User: How does a small helical binder hold on to a surface where aromatic and aliphatic side chains lie among charged ones? The target is a Sel1 repeat family protein from Gammaproteobacteria, and the binder is a 64-residue minibinder.

Target: MISFRTILTSCFLLFSFALQADFEEGEEANRKGDRATAFKEFQAASQAGDTRAYSKLGSMYLYGLGTETNYPMAYVWFALGMQAGDRYAERFRDTAAAAMPLEQIRHAEELLSEYQAKLGLPEPASK

Starting binder: PSEIIKELKEILKEMAWILDLKMEELEEEEEEEEEPEGEEEEVEKLIKAAQSILQILLFMQRLQ

Predicted complex (target, then binder):
């Protein structure tokens, strides 16, 4: 006989795994200094809709952690983090913008629109 | 100049890692409704230091 508690516990664990496992693995790798693994796990978490991963990816692109430095991508991910409510994301987005000529900023804004569409997010109000 | 750029990149990566840890600690304290006044100021100083190092790095890369 399988108890009701066993069924509920199993469903909760499966649900929790599906929603948050990649982000938690990314944070564990990051604390261990395994930046390549952290980057891959935060990418997976972001594709699964875990908004906590957005600013993590932004920082990794901005400083070249686990991936090559990529200021357009850092701009995109920090802008998504702003939309998700991360209080430091705007400052880091502006840091990435300061590293780019205006043409690259416009390219990054086009990329942002593409990622917002992929993630099912509304575009932010124009600034 | 190439060696200096490599060293600046490594310093920046170490500062970014330390900054991430401190921001994580700050988030935990806010969830516990603690008053993290000193830590917020420390985080702000680290953000500005990392931004300054990045600007130096960008300037030196353009001199190559």
């Amino acid at each position: 006989m399988i108890s009701f508690r066993t069924i509920l516990t199993s469903c909760f664990l499966l649900f929790s795994f599906a929603l948050q496992a990649d982000f938690e693995e990314g944070e564990e790798a990051n604390r261990k200094g395994d930046r390549a693994t952290a980057f891959k796990e935060f990418q997976a978490a972001s594709q699964a809709g875990d908004t906590r991963a957005y600013s993590k990816l932004g920082s990794m692109y901005l400083y070249g952690l686990g991936t090559e430095t990529n200021y357009p991508m850092a701009y995109v991910w920090f802008a998504l983090g702003m939309q998700a409510g991360d209080r430091y994301a705007e400052r880091f987005r502006d840091t990435a913008a300061a590293a780019m000529p205006l043409e690259q900023i416009r390219h990054a804004e086009e990329l942002l629109s593409e990622y917002q569409a992929k993630l099912g997010l509304p575009e932010p109000a124009s600034k | 100049p190439s060696e200096i750029i490599k060293e600046l990149k490594e310093i920046l990566k170490e500062m970014a890692w330390i900054l991430d840890l401190k921001m994580e600690e700050l988030e935990e304290e806010e969830e516990e409704e603690e008053e993290p006044e000193g830590e917020e100021e420390e985080v702000e100083k680290l953000i500005k230091a990392a931004q300054s190092i990045l600007q130096i790095l960008l300037f030196m890369q353009r001199l190559q």

Advisor: It has to cover nonpolar groups without leaving charges short of water or a partner. Here the binder lays two helices across target Tyr63, Tyr71, Tyr88 and Phe92, with acidic residues facing target Arg31, Lys56, Arg87 and Arg91. All structures and binding effects here are computed, not measured. Each candidate carries changes to the binder and is compared with the parent sequence, the best design so far.

User: What is the expected effect of Leu54Phe on binding?

Advisor: It is expected to enhance binding. In the second helix, Leu54 touches only target Tyr71, while Phe54 reaches Leu62, Tyr71, Thr95 and Ala99. The broad ring probably fills this largely nonpolar patch better, outweighing some packing lost by binder Leu19, Gln51 and Leu58. This candidate becomes the parent sequence.

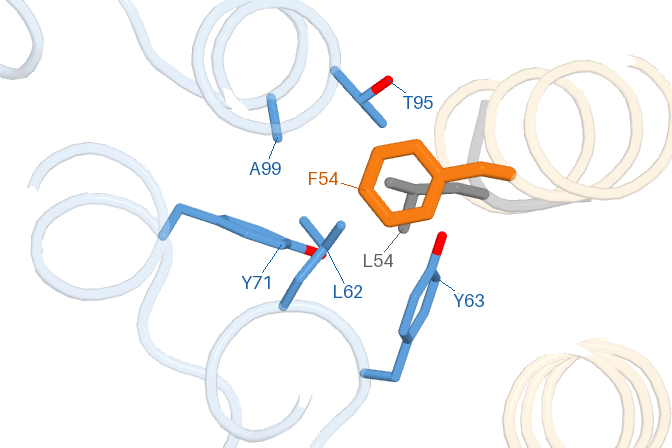
Leu54Phe with target Leu62, Tyr71, Thr95 and Ala99, showing the old side chain in gray, the new in orange and target residues in blue. Here and below, any dashes link polar atoms that lie close in one sampled model; the text follows the consensus of the predictions, so the two can differ.

User: Does Met23Phe + Glu28Lys + Val43Ile weaken or strengthen the association?

Advisor: It is predicted to weaken it greatly, and no reliable bound arrangement emerges. Met23 in the first helix and Val43 in the second both rest on target Tyr88, so enlarging them may crowd it. Glu28 has no steady target contact.

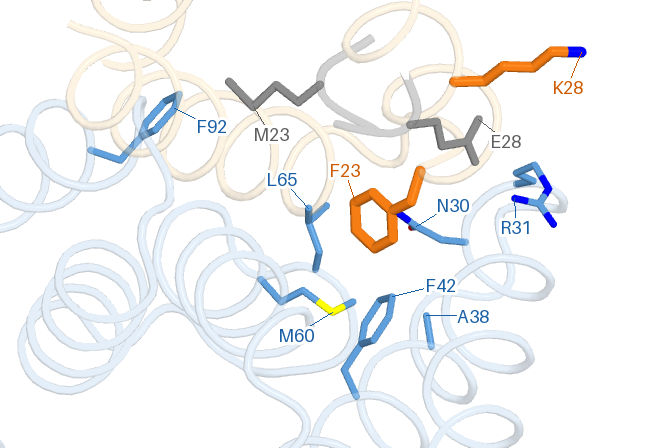
Met23Phe and Glu28Lys with target Asn30, Arg31 and Phe92.

User: Does binding survive Trp17Tyr + Asp20Met + Met23Phe intact?

Advisor: No, predicted binding falls sharply, leaving the placement uncertain. In the parent sequence, Trp17 and Asp20 hydrogen-bond to target Asn30, and Asp20 pairs with target Lys56. Met23Phe recurs, but these combinations cannot single it out.

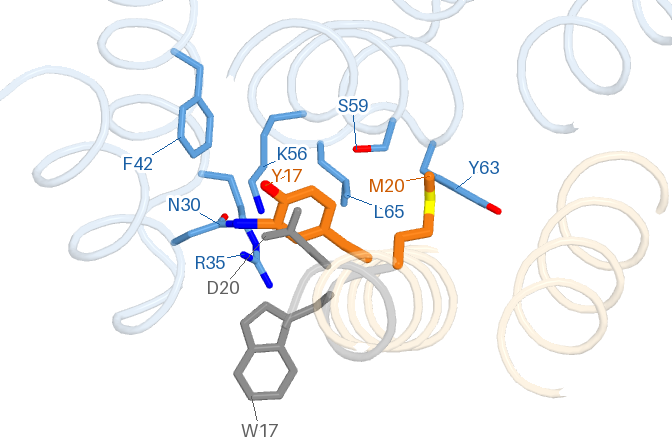
Trp17Tyr and Asp20Met with target Asn30, Arg35, Lys56 and Ser59.

User: What should Ile47Leu do to binding?

Advisor: It is expected to diminish binding. Ile47, in the second helix, packs against target Tyr88, Arg91 and Phe92. Leucine keeps both aromatics but loses Arg91. The two side chains are isomers, so the position of the branch seems to matter.

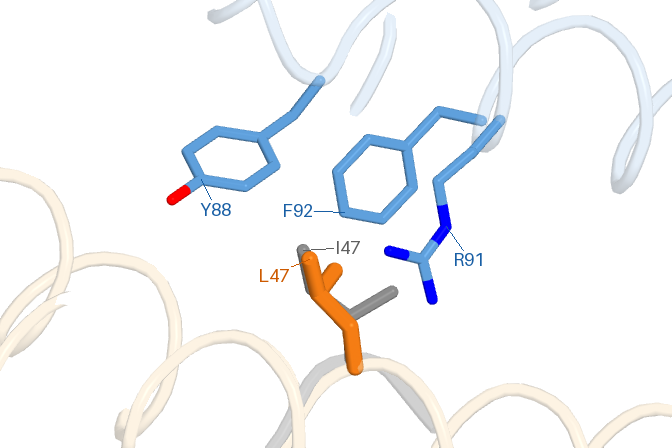
Ile47Leu with target Tyr88, Arg91 and Phe92.

User: Does Asp20Met alone weaken or strengthen the association?

Advisor: Neither, by prediction. Position 20 gives up its hydrogen bond to target Asn30 and salt bridge with Lys56, and packs on Ser59, Tyr63 and Phe92 instead. Binder Glu14 gains a salt bridge with target Arg35, while binder Leu12 and Met23 lose some packing. Gains and losses apparently cancel, and Asp20 stays.

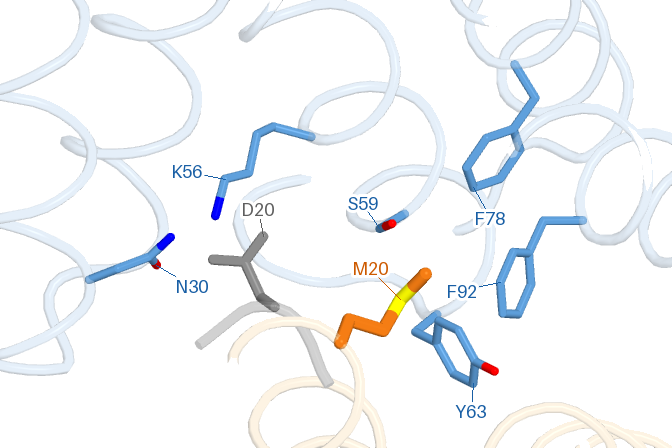
Asp20Met with target Asn30, Lys56, Ser59, Tyr63 and Phe92.

User: Does binding hold up under Leu21Ile + Glu44Gln + Ile47Val?

Advisor: No, it is predicted to weaken greatly, without a dependable docking position. Gln44 lacks the charge that pairs Glu44 with target Arg91, Val47 shortens a side chain touching that same arginine, and Ile21 reshapes one resting on target Arg31. Any of these could contribute.

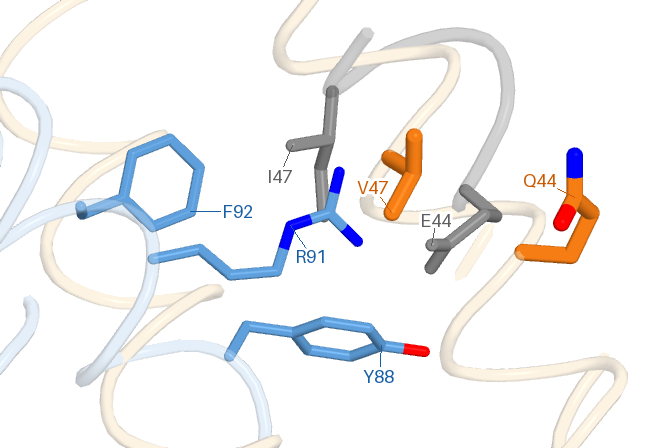
Ile47Val and Glu44Gln with target Tyr88, Arg91 and Phe92.

User: What is the expected effect of Leu21Val + Met23Trp + Ala50Gly?

Advisor: A large loss of binding is expected, with no trustworthy model of the complex. Tryptophan may be too bulky where Met23 meets target Tyr88 and Phe92. Valine has less reach toward target Arg31, and although Ala50 only grazes target Tyr63, glycine could loosen the second helix.

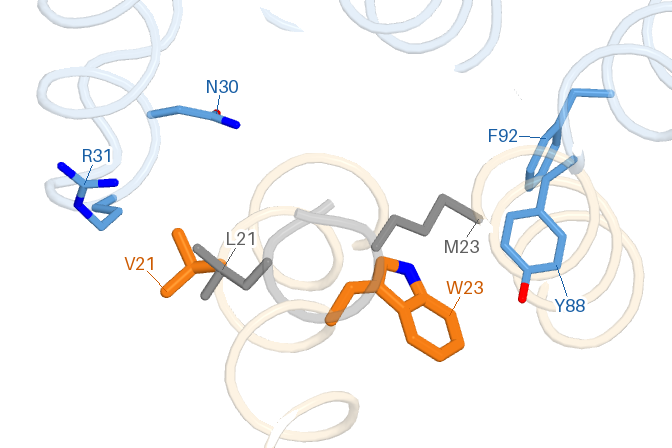
Met23Trp and Leu21Val with target Arg31, Tyr88 and Phe92.

User: Is the association weaker or stronger with Leu12Met + Glu44Tyr + Ile47Leu?

Advisor: Much weaker in the prediction, which cannot place the binder securely. Ile47Leu is already unfavorable alone. Removing the charge opposite target Arg91 and altering Leu12, which lies on target Tyr63, may add to the cost.

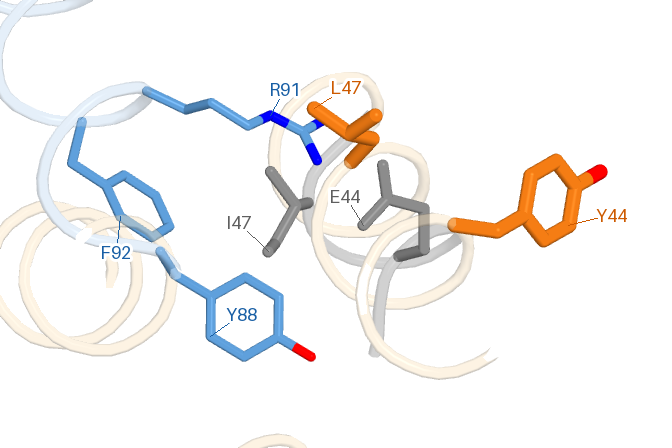
Ile47Leu and Glu44Tyr with target Tyr88, Arg91 and Phe92.

User: Does binding survive Leu21Val + Glu30Lys + Leu58Arg?

Advisor: No, modelled binding drops steeply and the binder's position becomes unclear. Glu30 forms a salt bridge with target Arg87, which lysine would probably repel. Arg58 brings charge to a nonpolar contact with target Ala98 and Ala99, and Val21 again trims the side chain on target Arg31.

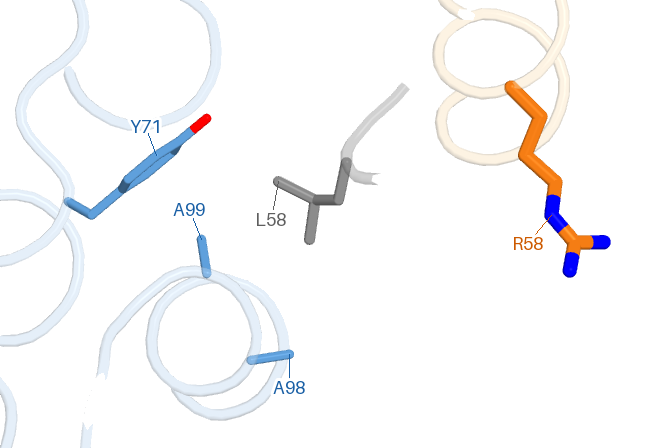
Leu58Arg with target Tyr71, Ala98 and Ala99.

User: What is expected from Met23Phe by itself?

Advisor: Greatly diminished binding is expected, with no convincing bound structure. Flexible methionine can bend to fit against target Tyr88 and Phe92, where a rigid ring presumably cannot. This change alone could account for the losses in both earlier candidates containing it.

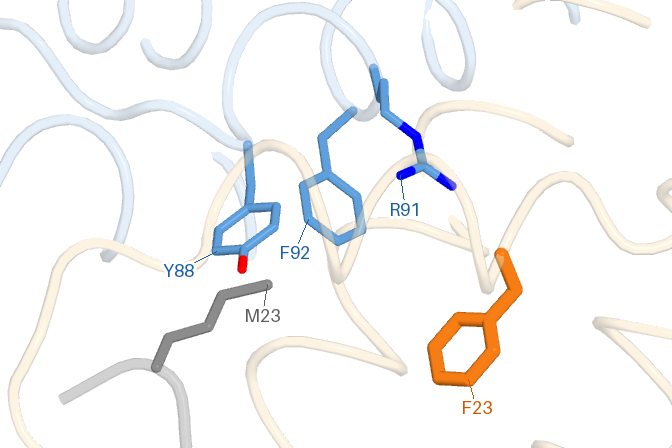
Met23Phe with target Tyr88, Arg91 and Phe92.

User: Does Leu12Met + Glu44Lys + Arg62Gln weaken or strengthen the association?

Advisor: It is predicted to weaken it severely, leaving the interface undefined. Lys44 puts a positive charge opposite target Arg91, a plausible cause. However, the candidate also replaces Arg62, which hydrogen-bonds to the backbone of target Ala98, and Leu12 on target Tyr63.

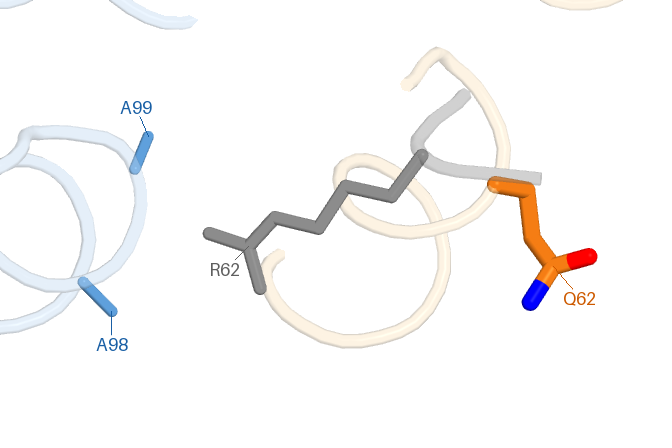
Arg62Gln with target Ala98 and Ala99.

User: Does binding stay intact with Ala16Val + Glu24Met + Leu58Tyr?

Advisor: No, it is computed to be far weaker, with no settled binding mode. Val16 adds bulk against target Tyr63, and Tyr58 does so against target Ala98 and Ala99. Removing binder Glu24 should ease repulsion from target Glu27, but any benefit is hidden.

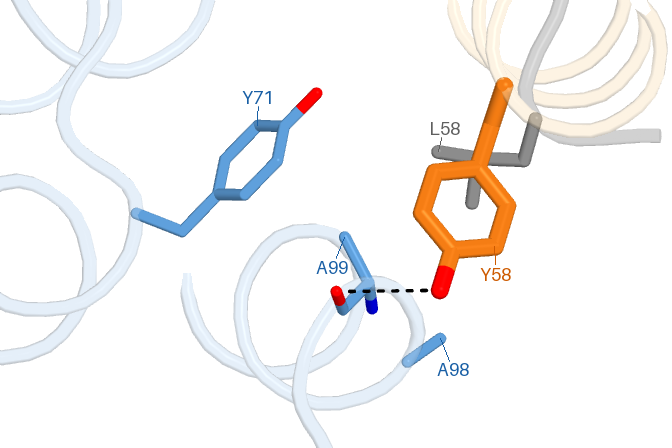
Leu58Tyr with target Tyr71, Ala98 and Ala99.

User: What is the expected effect of Phe54Ala?

Advisor: It is expected to diminish binding greatly, and the complex is no longer reliably modelled. A methyl group cannot span target Leu62, Tyr71, Thr95 and Ala99. The order of phenylalanine, then leucine, then alanine suggests that this patch rewards nonpolar bulk.

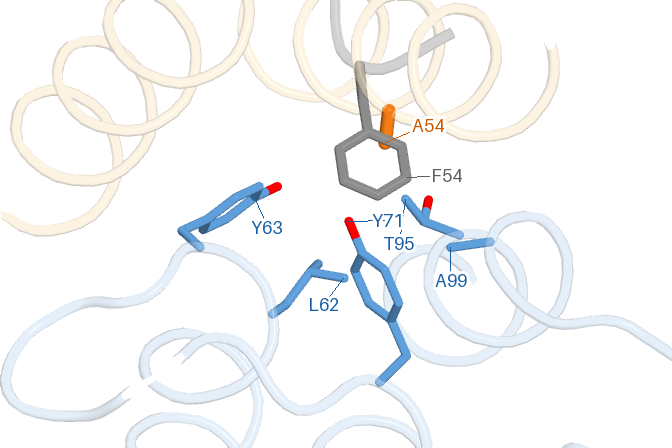
Phe54Ala with target Leu62, Tyr71, Thr95 and Ala99.

User: Does Trp17Tyr alone weaken or strengthen the association?

Advisor: It is predicted to do neither. Trp17 packs on target Asn30 and hydrogen-bonds to its backbone, whereas tyrosine leans on target Arg31, and binder Met23 loses touch with target Phe92. Either ring seems acceptable in this context, and Trp17 stays.

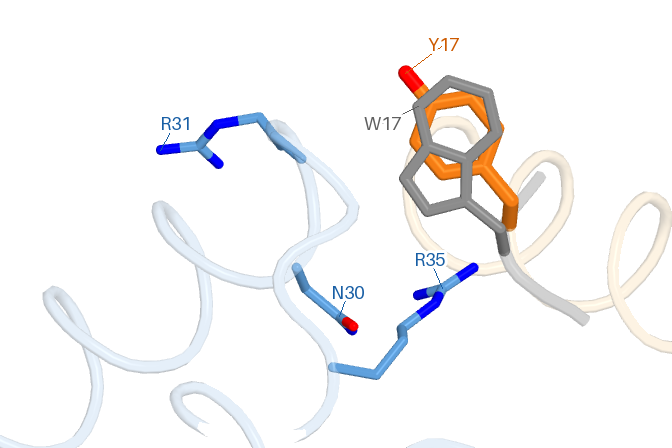
Trp17Tyr with target Asn30, Arg31 and Arg35.

User: Does binding survive Val43Phe intact?

Advisor: No, it is predicted to weaken, and the bound geometry is uncertain. Val43 shares target Tyr88 with binder Met23, Leu26 and Ile47, so there may be little room for another ring.

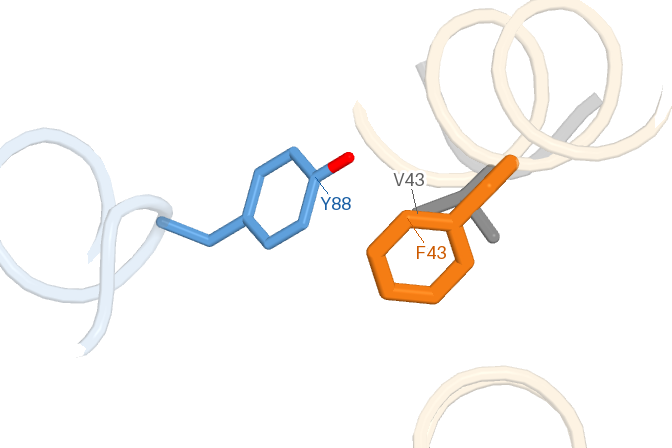
Val43Phe with target Tyr88.

User: What should Glu24Phe + Gln51Gly + Phe54Gln do to binding?

Advisor: Binding is expected to fall greatly, with no credible placement. Polar Gln54 replaces the ring on the patch around target Tyr71, a likely cost given the alanine result. Gly51 also removes a hydrogen bond to target Thr95, and Phe24 puts a ring near target Glu27.

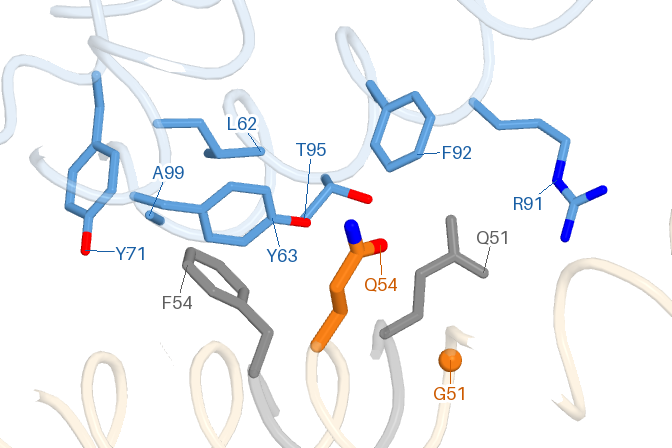
Phe54Gln and Gln51Gly with target Leu62, Tyr71, Thr95 and Ala99.

User: Does Ala16Gly + Asp20Met + Glu28Lys weaken or strengthen the association?

Advisor: It is predicted to strengthen it greatly, and this candidate becomes the parent sequence. Ala16 packs on target Tyr63, while Gly16 only brushes Tyr63 and Leu65. Met20 trades aspartate's polar bonds for packing on target Lys56, Ser59 and Met60. Binder Trp17 gains another hydrogen bond to target Asn30 and contact with Gly33, and binder Glu14 pairs with target Arg35.

Asp20Met is neutral alone, so the gain appears to need at least one companion change. Glycine may let the first helix settle differently. Lys28, like Glu28, has no steady target contact, although it makes the acidic binder less negative. Their shares cannot be separated.

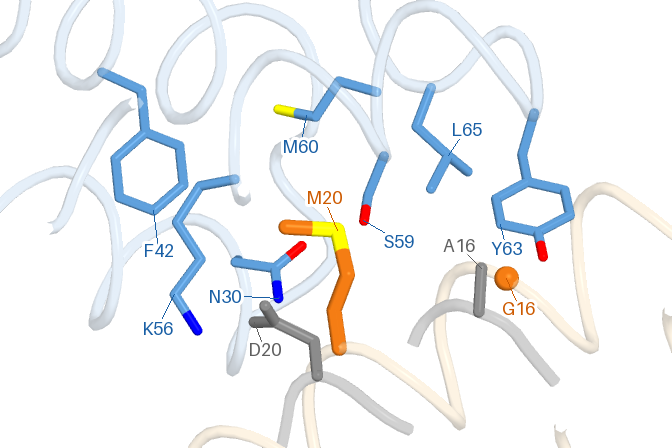
Asp20Met and Ala16Gly with target Lys56, Ser59, Met60, Tyr63 and Leu65.

User: Does binding survive Trp17Tyr + Glu24Gln + Ile47Met intact?

Advisor: No, predicted binding weakens greatly, and the binder shifts on the target. Tyr17 keeps one hydrogen bond to target Asn30 but loses the one to its backbone. Gln24 hydrogen-bonds to target Lys56 in place of the salt bridge Glu24 now makes with Arg31, and Met47 keeps isoleucine's partners. Binder Leu12 and Leu19 lose their aromatic contacts, but others appear, so the contacts do not fully explain so large a drop.

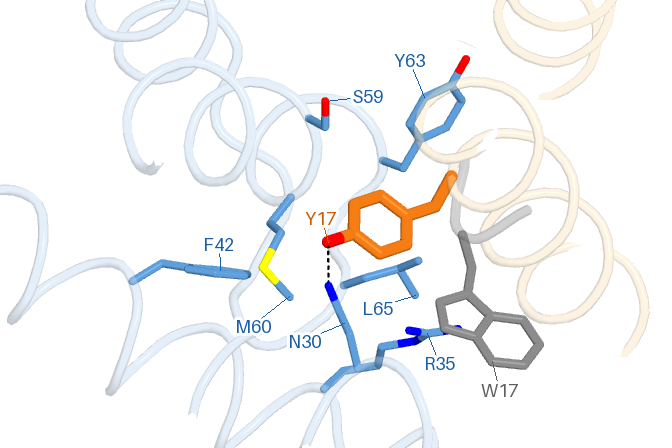
Trp17Tyr with target Asn30, Arg35, Ser59, Met60 and Leu65.

User: Which design is best overall, and what does this target want?

Advisor: The best carries Ala16Gly + Asp20Met + Glu28Lys + Leu54Phe. It is predicted to bind far better than the starting design, with a confidently modelled interface.

Final binder: PSEIIKELKEILKEMGWILMLKMEELEKEEEEEEEPEGEEEEVEKLIKAAQSIFQILLFMQRLQ

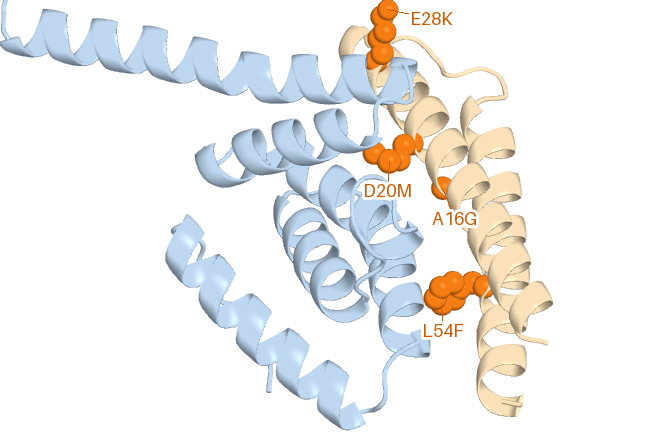
The whole final complex, with the target pale blue, the binder pale orange and side chains that differ from the start as orange spheres.

The predictions favor a large nonpolar ring at binder position 54, covering target Leu62, Tyr71, Thr95 and Ala99. Around target Tyr88 and Phe92 they favor a precise aliphatic fit from Met23, Val43 and Ile47. Met20 against target Lys56, Ser59 and Met60 is favored in combination with Gly16 and Lys28, with Trp17 hydrogen-bonding to target Asn30.

The best model also pairs binder Glu14 with target Arg35, Glu24 with Arg31, Glu30 and Glu40 with Arg87, and Glu44 with Arg91, though no single change tests these salt bridges. The predictions argue against rings at position 23, phenylalanine at 43, leucine at 47 and alanine at 54, and, less directly, against positive charges facing the target's arginines.